The target was the archaeal small ribosomal subunit protein eS24.

Target sequence: MKMDISINEKTENPLLKRTEVRFTVEFEGSTPSRKEVREKLCTLLKSSPELTVIREMKQGFGSKKLLGIARVYSDAEAAKIEHKHILAREKGEKAKKEKKEEKKAEEKK

Starting nanobody, numbered sequentially along the chain: DVQLQESGGGLVQAGGSLRLSCAASGSISNFFMLGWWRQAPGKEREFVARIDVDGKTTLADSVKGRFTISIDSAENTLALQMNRLKPEDTAVYYCFADSFRKYWGQGTQVTVSS

Predicted complex (target, then binder):
Amino acid sequence: MKMDISINEKTENPLLKRTEVRFTVEFEGSTPSRKEVREKLCTLLKSSPELTVIREMKQGFGSKKLLGIARVYSDAEAAKIEHKHILAREKGEKAKKEKKEEKKAEEKK
Amino acid sequence: DVQLQESGGGLVQAGGSLRLSCAASGSISNFFMLGWWRQAPGKEREFVARIDVDGKTTLADSVKGRFTISIDSAENTLALQMNRLKPEDTAVYYCFADSFRKYWGQGTQVTVSS
Repeated sequence: MKMDISINEKTENPLLKRTEVRFTVEFEGSTPSRKEVREKLCTLLKSSPELTVIREMKQGFGSKKLLGIARVYSDAEAAKIEHKHILAREKGEKAKKEKKEEKKAEEKK
Repeated sequence: DVQLQESGGGLVQAGGSLRLSCAASGSISNFFMLGWWRQAPGKEREFVARIDVDGKTTLADSVKGRFTISIDSAENTLALQMNRLKPEDTAVYYCFADSFRKYWGQGTQVTVSS
């Protein structure tokens, strides 16, 4: 599996002690997980995984492209809270994705 | 930073056709939705057409059957083919893109004479 990440935009927010990063993922093979994307993004940004949170990832145009937003925090406590929130939401979103794919397949029939 | 630039506007007689193009400074594939809106003098900006990442297109009722929205990935452009134009289609047409932030072009004037 190959994955290339491009950083499209960085916006610093000193009041919230974070940097918002907009990025694009181009990949071959199966869709990368948020964990895989976060790890490669951290390498590119020279940041730690504990301070980096993937906020959103959404399919872009084309079958092998994802668009995403990440936040890189300078406050470890805020980053830990957001990590916990994102993990809980991912469990719910996986269930919704499976329902959506089944519904879409049914509508085609 | 993303910049959108429209082209292809102008003056045309009713019943005629125009093709608008929208060029993006970055890859047009870096969005999850692209579209066209228009604004006539003294009116609010109104939706015309959009295309989503799955290729699904949506057009306003007033332009269905006359307008077609498309993406040319090789040219990195969004297009709007406008056929059987009517005077009420006269407006400034704006290119629109969404990638968690909304981007608007400068607009291009379309004038349809009776």

All the structures and binding outcomes that follow were estimated by computation, and none was measured.

## Round 1: S29N and F100H

The first round paired two substitutions in the nanobody, S29N in CDR1 and F100H in CDR3. The starting design could not be placed reliably on the target, so neither old residue had known contacts. Predicted binding was reduced. The variant's placement was also uncertain, leaving no structural explanation, and the starting design remained the parent sequence.

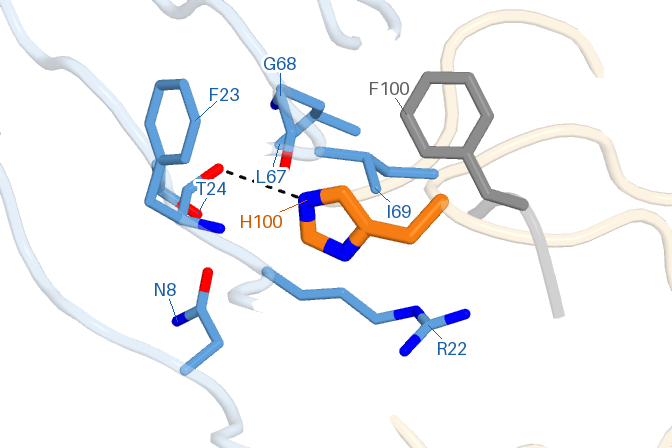
F100H is shown near target R22, L67 and I69, with the old side chain gray, the new one orange and the target's residues blue. Each close-up shows one of several predicted models, with close polar atoms joined by dashes; a bond that most other predictions lack is treated as absent in the text.

## Round 2: S29D

Next, S29D alone put a negative charge in place of the CDR1 serine, whose partners were still unknown. This variant underperformed in silico and was dropped. It had no trustworthy interface to tell us why.

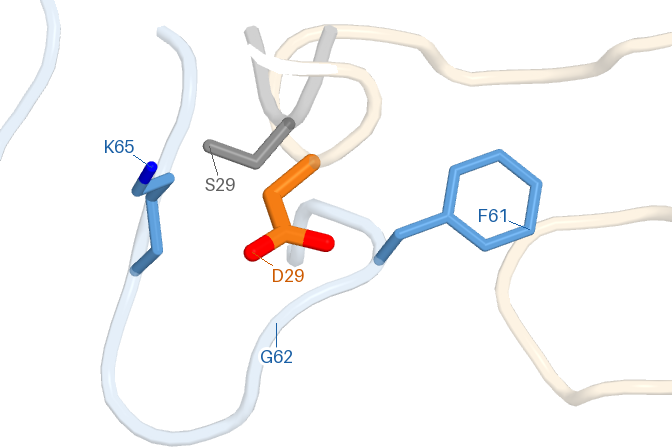
S29D is shown with target F61, G62 and K65.

## Round 3: F100D

Back in CDR3, F100D exchanged an aromatic ring, also without assigned contacts, for a small acid. The calculation disfavored it, and F100 stayed. Losing hydrophobic surface may have mattered, although the binding geometry remained unresolved.

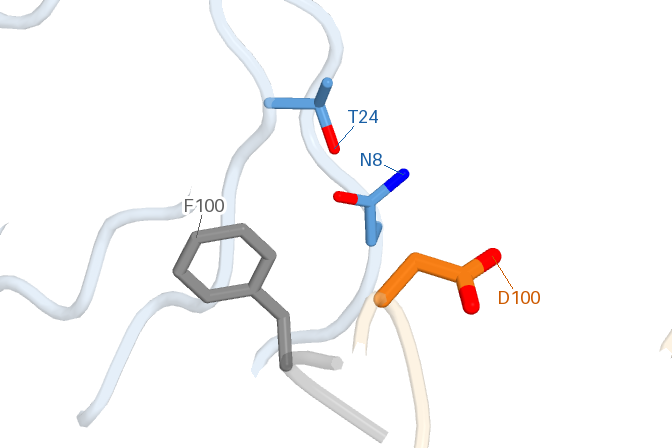
F100D appears near target N8 and T24, with the old binder laid onto the new pose.

## Round 4: L34M

L34M replaced a branched CDR1 leucine, whose contacts were undefined, with a longer, more flexible methionine. Predicted binding improved, and this variant became the parent sequence. Now we had an interface to look at, in which M34 rested against target F61. Methionine's reach and pliability plausibly helped it fit around that aromatic ring.

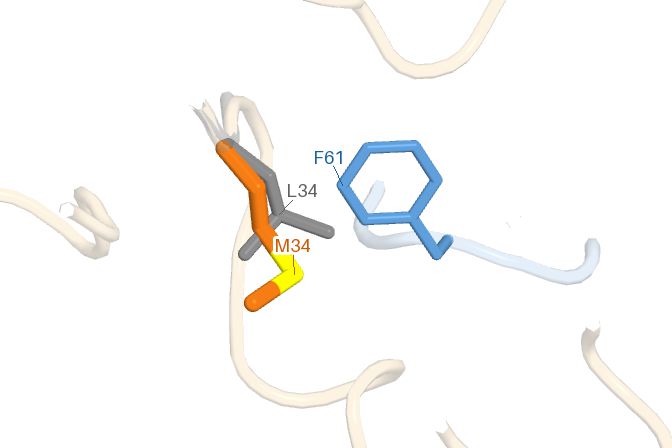
L34M appears beside target F61, with the old binder laid onto the new pose.

## Round 5: S29G

S29G removed a CDR1 side chain that lay against target K65 and hydrogen-bonded to it. Predicted binding was essentially unchanged, so the parent sequence stood. The glycine only grazed target G60, F61, K65 and L67, while binder R101 gained contact with target R22. Either the serine's bond contributed little or the new contact offset its loss.

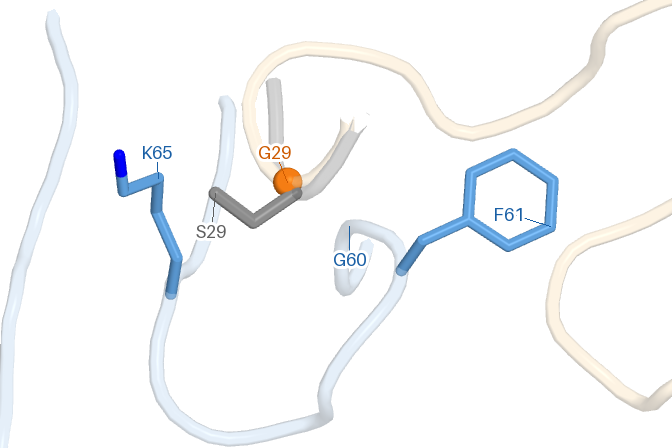
S29G is shown with target G60, F61 and K65.

## Round 6: F32Y and F100M

Two phenylalanines changed here, through F32Y and F100M. In CDR1, F32 had touched target K58 and L67, while F100 in CDR3 had covered target strand residues E56, K58, L67, G68 and I69.

The pair performed about as well as the parent sequence in silico and was not kept. Both new residues retained those contacts, M100 added a backbone hydrogen bond to target R22, and binder R101 also met R22. This patch apparently accepted other bulky, largely nonpolar side chains.

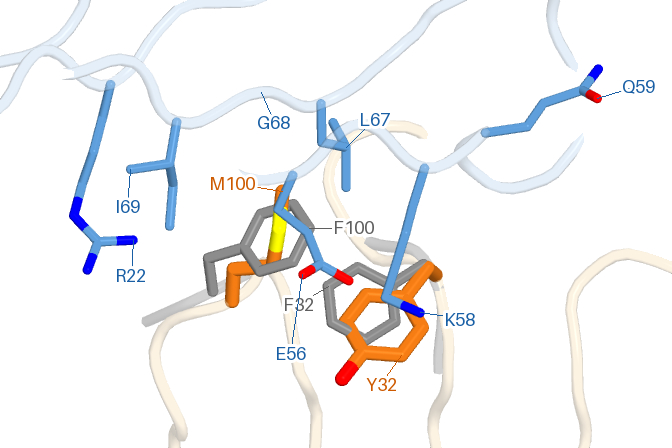
F100M and F32Y are shown with target R22, E56, K58, L67 and I69.

## Round 7: N30H and F100R

N30H altered a CDR1 residue that hydrogen-bonded to target K65, and F100R replaced the ring lying across the target's strands. The variant was expected to be a much weaker binder and was discarded. It no longer had a dependable placement. Arginine may have been poorly suited to the nonpolar target L67 and I69, but the histidine could also have contributed.

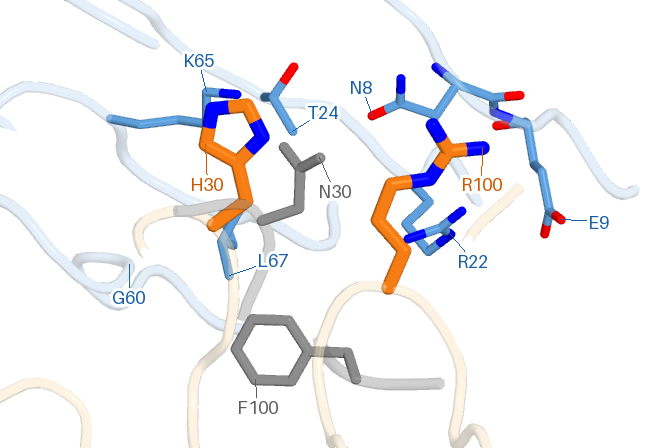
F100R and N30H appear near target R22, K65 and L67, with the variant laid onto the earlier design's pose.

## Round 8: I28S

In CDR1, I28 nestled against target F61, and I28S made it small and polar. Predicted binding fell sharply, so isoleucine stayed. The model could no longer position the nanobody with confidence, probably because serine offered little hydrophobic surface to the target's ring.

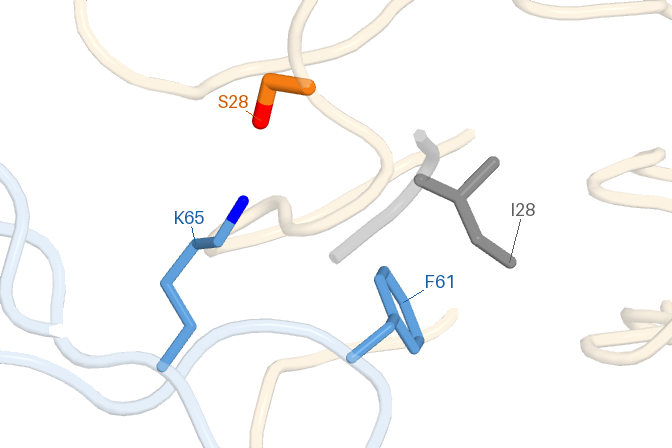
I28S appears near target F61 and K65, with the variant laid onto the earlier design's pose.

## Round 9: F31L and F32Y

F31L and F32Y changed neighbors in CDR1. F31 had pressed against target F61, with a hydrogen bond joining their backbones, and F32 had contacted target K58 and L67.

The calculation strongly disfavored the pair, which was dropped. No reliable interface emerged. Because F32Y had been tolerated alongside F100M, suspicion fell on losing the F31 ring, although F31L was never tested alone.

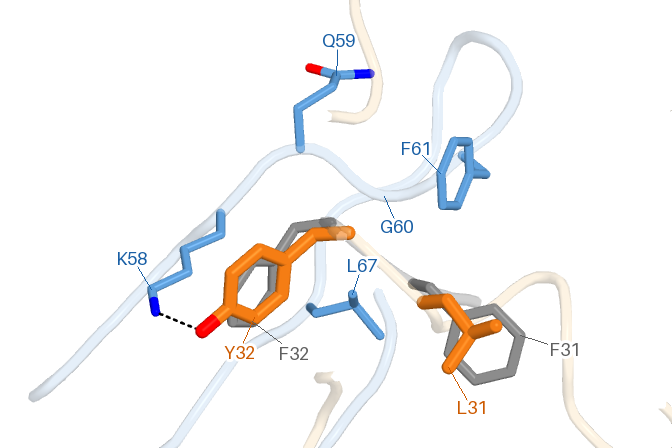
F32Y and F31L are shown with target K58, F61 and L67.

## Round 10: I28V

I28V shortened the CDR1 isoleucine touching target F61 by a single carbon. The variant underperformed badly in silico and was set aside, its placement uncertain. Think back to the serine at this position: valine preserved the hydrophobic character, yet both fell short. The contact seemed to need isoleucine's reach as well.

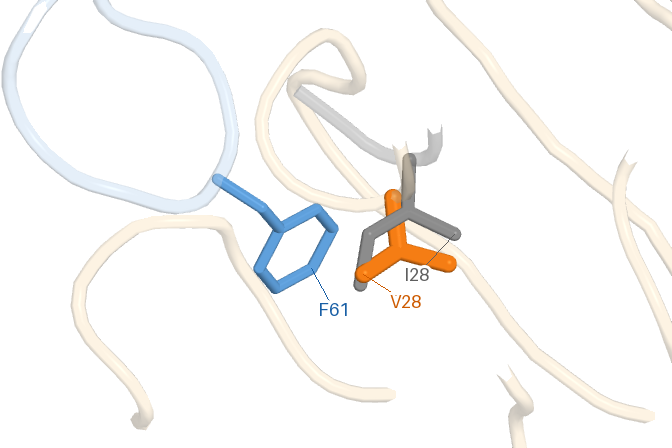
I28V appears beside target F61, with the variant laid onto the earlier design's pose.

## Round 11: N30D and S99N

This round combined N30D in CDR1 with S99N in CDR3. N30 had hydrogen-bonded to target K65, and S99 to target R22. The variant was expected to be a stronger binder, and both substitutions entered the parent sequence.

D30 formed a salt bridge with target K65, while N99 hydrogen-bonded to target R22, now through a backbone contact too. Binder R101 settled against R22, and binder F32 lost contact with target L67. Pairing an acid with the lysine was a plausible gain, but neither substitution could be credited separately.

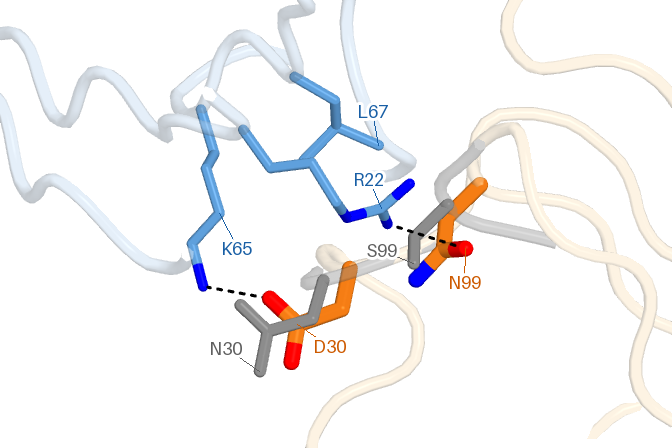
N30D and S99N are shown with target R22, K65 and L67.

## Round 12: F32L and Y103L

F32L and Y103L each turned an aromatic residue into leucine. F32 in CDR1 had leaned on target K58, whereas Y103 in CDR3 had only brushed target R22. Predicted binding was greatly reduced, and neither was kept. The complex became too uncertain to read, and the loss of either ring might have been responsible.

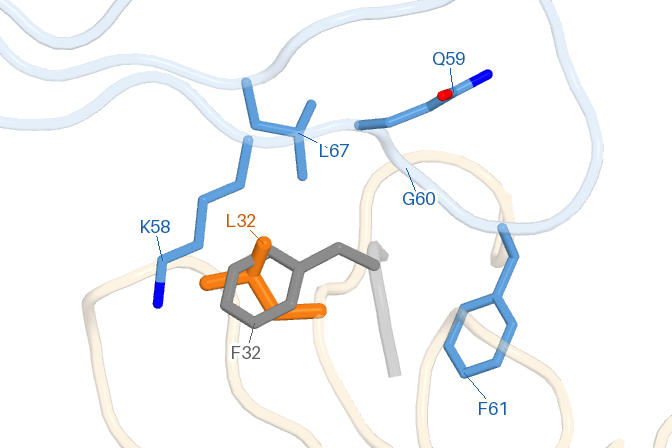
F32L is shown with target K58, F61 and L67.

## Round 13: S29G and V53A

S29G returned, this time with V53A in CDR2. S29 had hydrogen-bonded to target K65, and V53 had sat against target loop residues G60 and F61. The pair outperformed the parent sequence in silico and was carried forward.

A53 kept the loop contacts, and G29 made only glancing ones. Binder F32 regained target L67, while binder N99 lost its hydrogen bonds to target R22. Smaller residues may have let the loops settle differently. S29G had been neutral earlier, but in another background, so the gain could not be assigned to V53A alone.

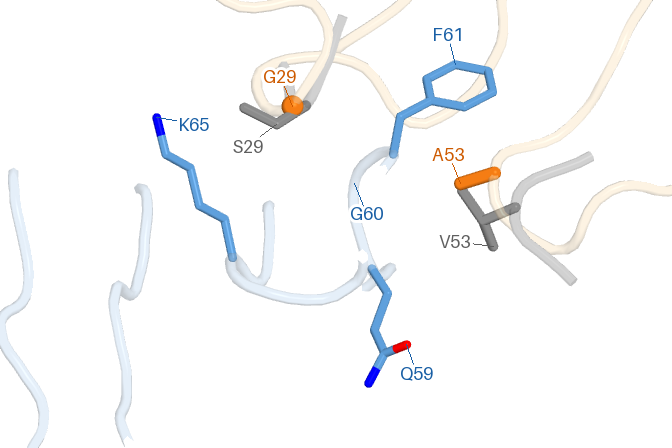
V53A and S29G are shown with target G60, F61 and K65.

## Round 14: M33L and Y103W

M33L in CDR1 came with Y103W in CDR3. The old residues had only skimmed target F61 and R22, respectively. The calculation showed no real preference, and the parent sequence was retained. L33 still just reached target F61, and W103 made no lasting contact, which suggested that little was at stake in these exchanges.

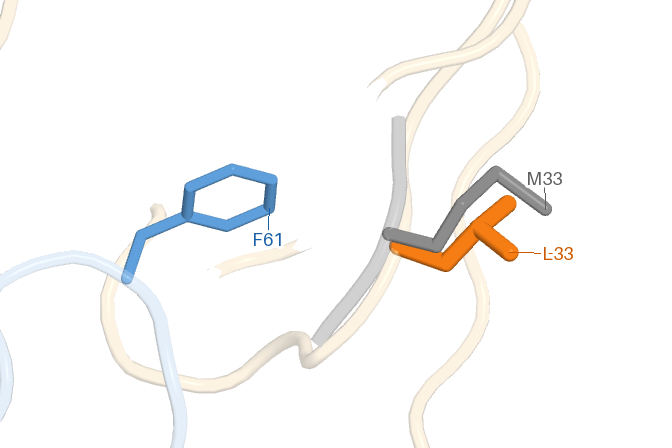
M33L is shown beside target F61.

## Round 15: G29R and F100E

G29R added a positive charge where glycine had lightly touched target G60, F61, K65 and L67. F100E put a negative one where the ring had covered the target's strands. The variant was strongly disfavored by the calculation and went no further. Its contacts could not be established, but arginine near target K65 and glutamate near target E56 might each have met repulsion.

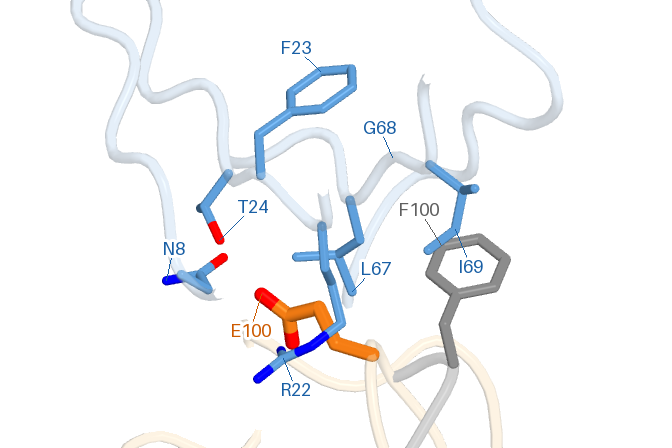
F100E appears near target R22, L67 and I69, with the variant laid onto the earlier design's pose.

## Round 16: F32P

F32P replaced the CDR1 ring resting on target K58 and L67 with proline. Predicted binding was reduced, and F32 stayed. Proline touched the same residues, and binder N99 regained a backbone hydrogen bond to target R22, so the contacts did not explain the decline. A smaller surface or a constrained backbone may have been the cost.

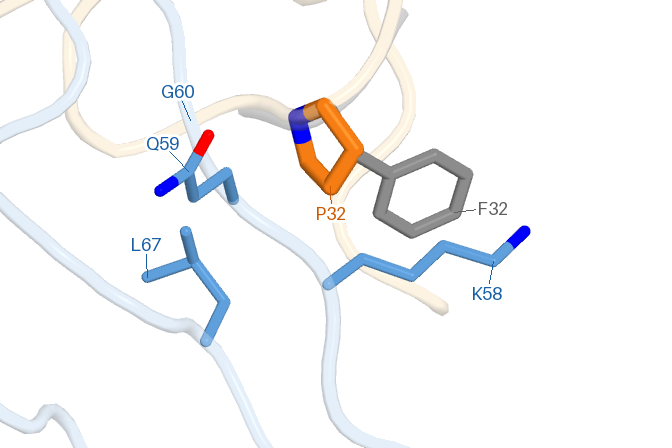
F32P appears near target K58 and L67, with the old binder laid onto the new pose.

## Round 17: M33W and R101N

M33W enlarged a CDR1 residue at the fringe of target F61. R101N removed a CDR3 arginine that formed a salt bridge with target E9 and lay against target R22 despite their like charges.

This variant was expected to be a far weaker binder and was rejected. N101 managed only a hydrogen bond to target E9, W33 still hardly reached target F61, and binder I28 lost its contact with F61. The missing salt bridge, crowding by tryptophan, or both could have been responsible.

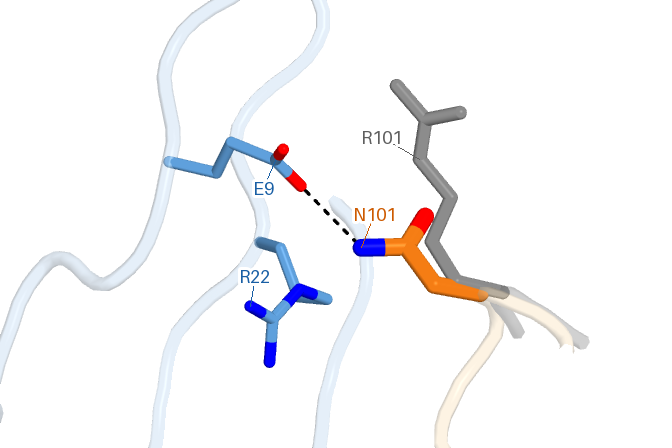
R101N appears near target E9 and R22, with the old binder laid onto the new pose.

## Round 18: F32L and Y103D

F32L was now paired with Y103D. F32 had lain against target K58 and L67, and Y103 had made faint contact with target R22. The variant underperformed by a wide margin in silico and was not adopted. It lacked a credible placement. Both F32L variants had fared poorly, hinting that the ring mattered, but both had also lost the aromatic residue at binder position 103.

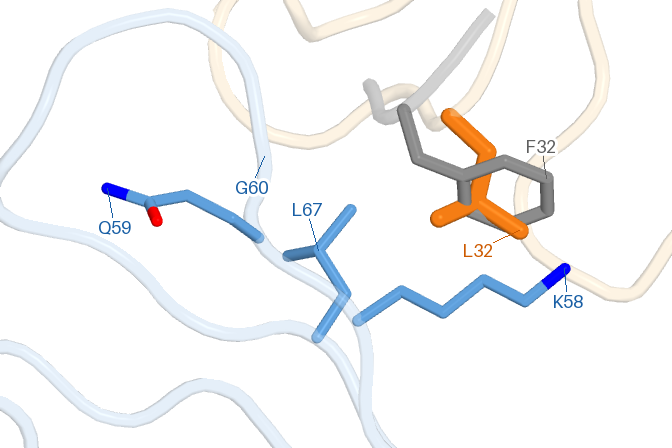
F32L is shown with target K58, Q59, G60 and L67.

## What the predictions favored

The best design came from round 13 and carried S29G, N30D, L34M, V53A and S99N. It far outperformed the starting nanobody in silico, although its interface was predicted with only moderate confidence.

Final sequence: DVQLQESGGGLVQAGGSLRLSCAASGSIGDFFMMGWWRQAPGKEREFVARIDADGKTTLADSVKGRFTISIDSAENTLALQMNRLKPEDTAVYYCFADNFRKYWGQGTQVTVSS

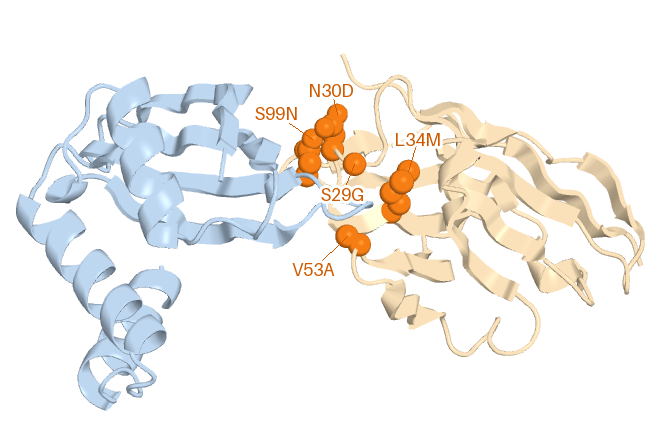
The whole final complex is shown with the target pale blue, the binder pale orange and the side chains that differ from the start as orange spheres.

So what did this target want? The predictions favored a hydrophobic cradle for target F61, built from binder I28, F31, M34, I51, A53 and framework residue I71, with a backbone hydrogen bond from F31. Methionine was preferred to leucine at 34, and isoleucine to valine or serine at 28.

On the target's strands, around K58, L67 and I69, they favored bulky, largely nonpolar side chains at binder positions 32 and 100. Phenylalanine served at both, and Y32 with M100 was tolerated. Complementary charges completed the modelled interface, with binder D30 facing target K65 and binder R101 facing target E9.

The predictions argued against shortening binder I28, putting proline at 32 or placing a charge at 100. Less conclusively, because these came in paired substitutions, they also argued against giving up R101 or the aromatic rings at 31, 32 and 103.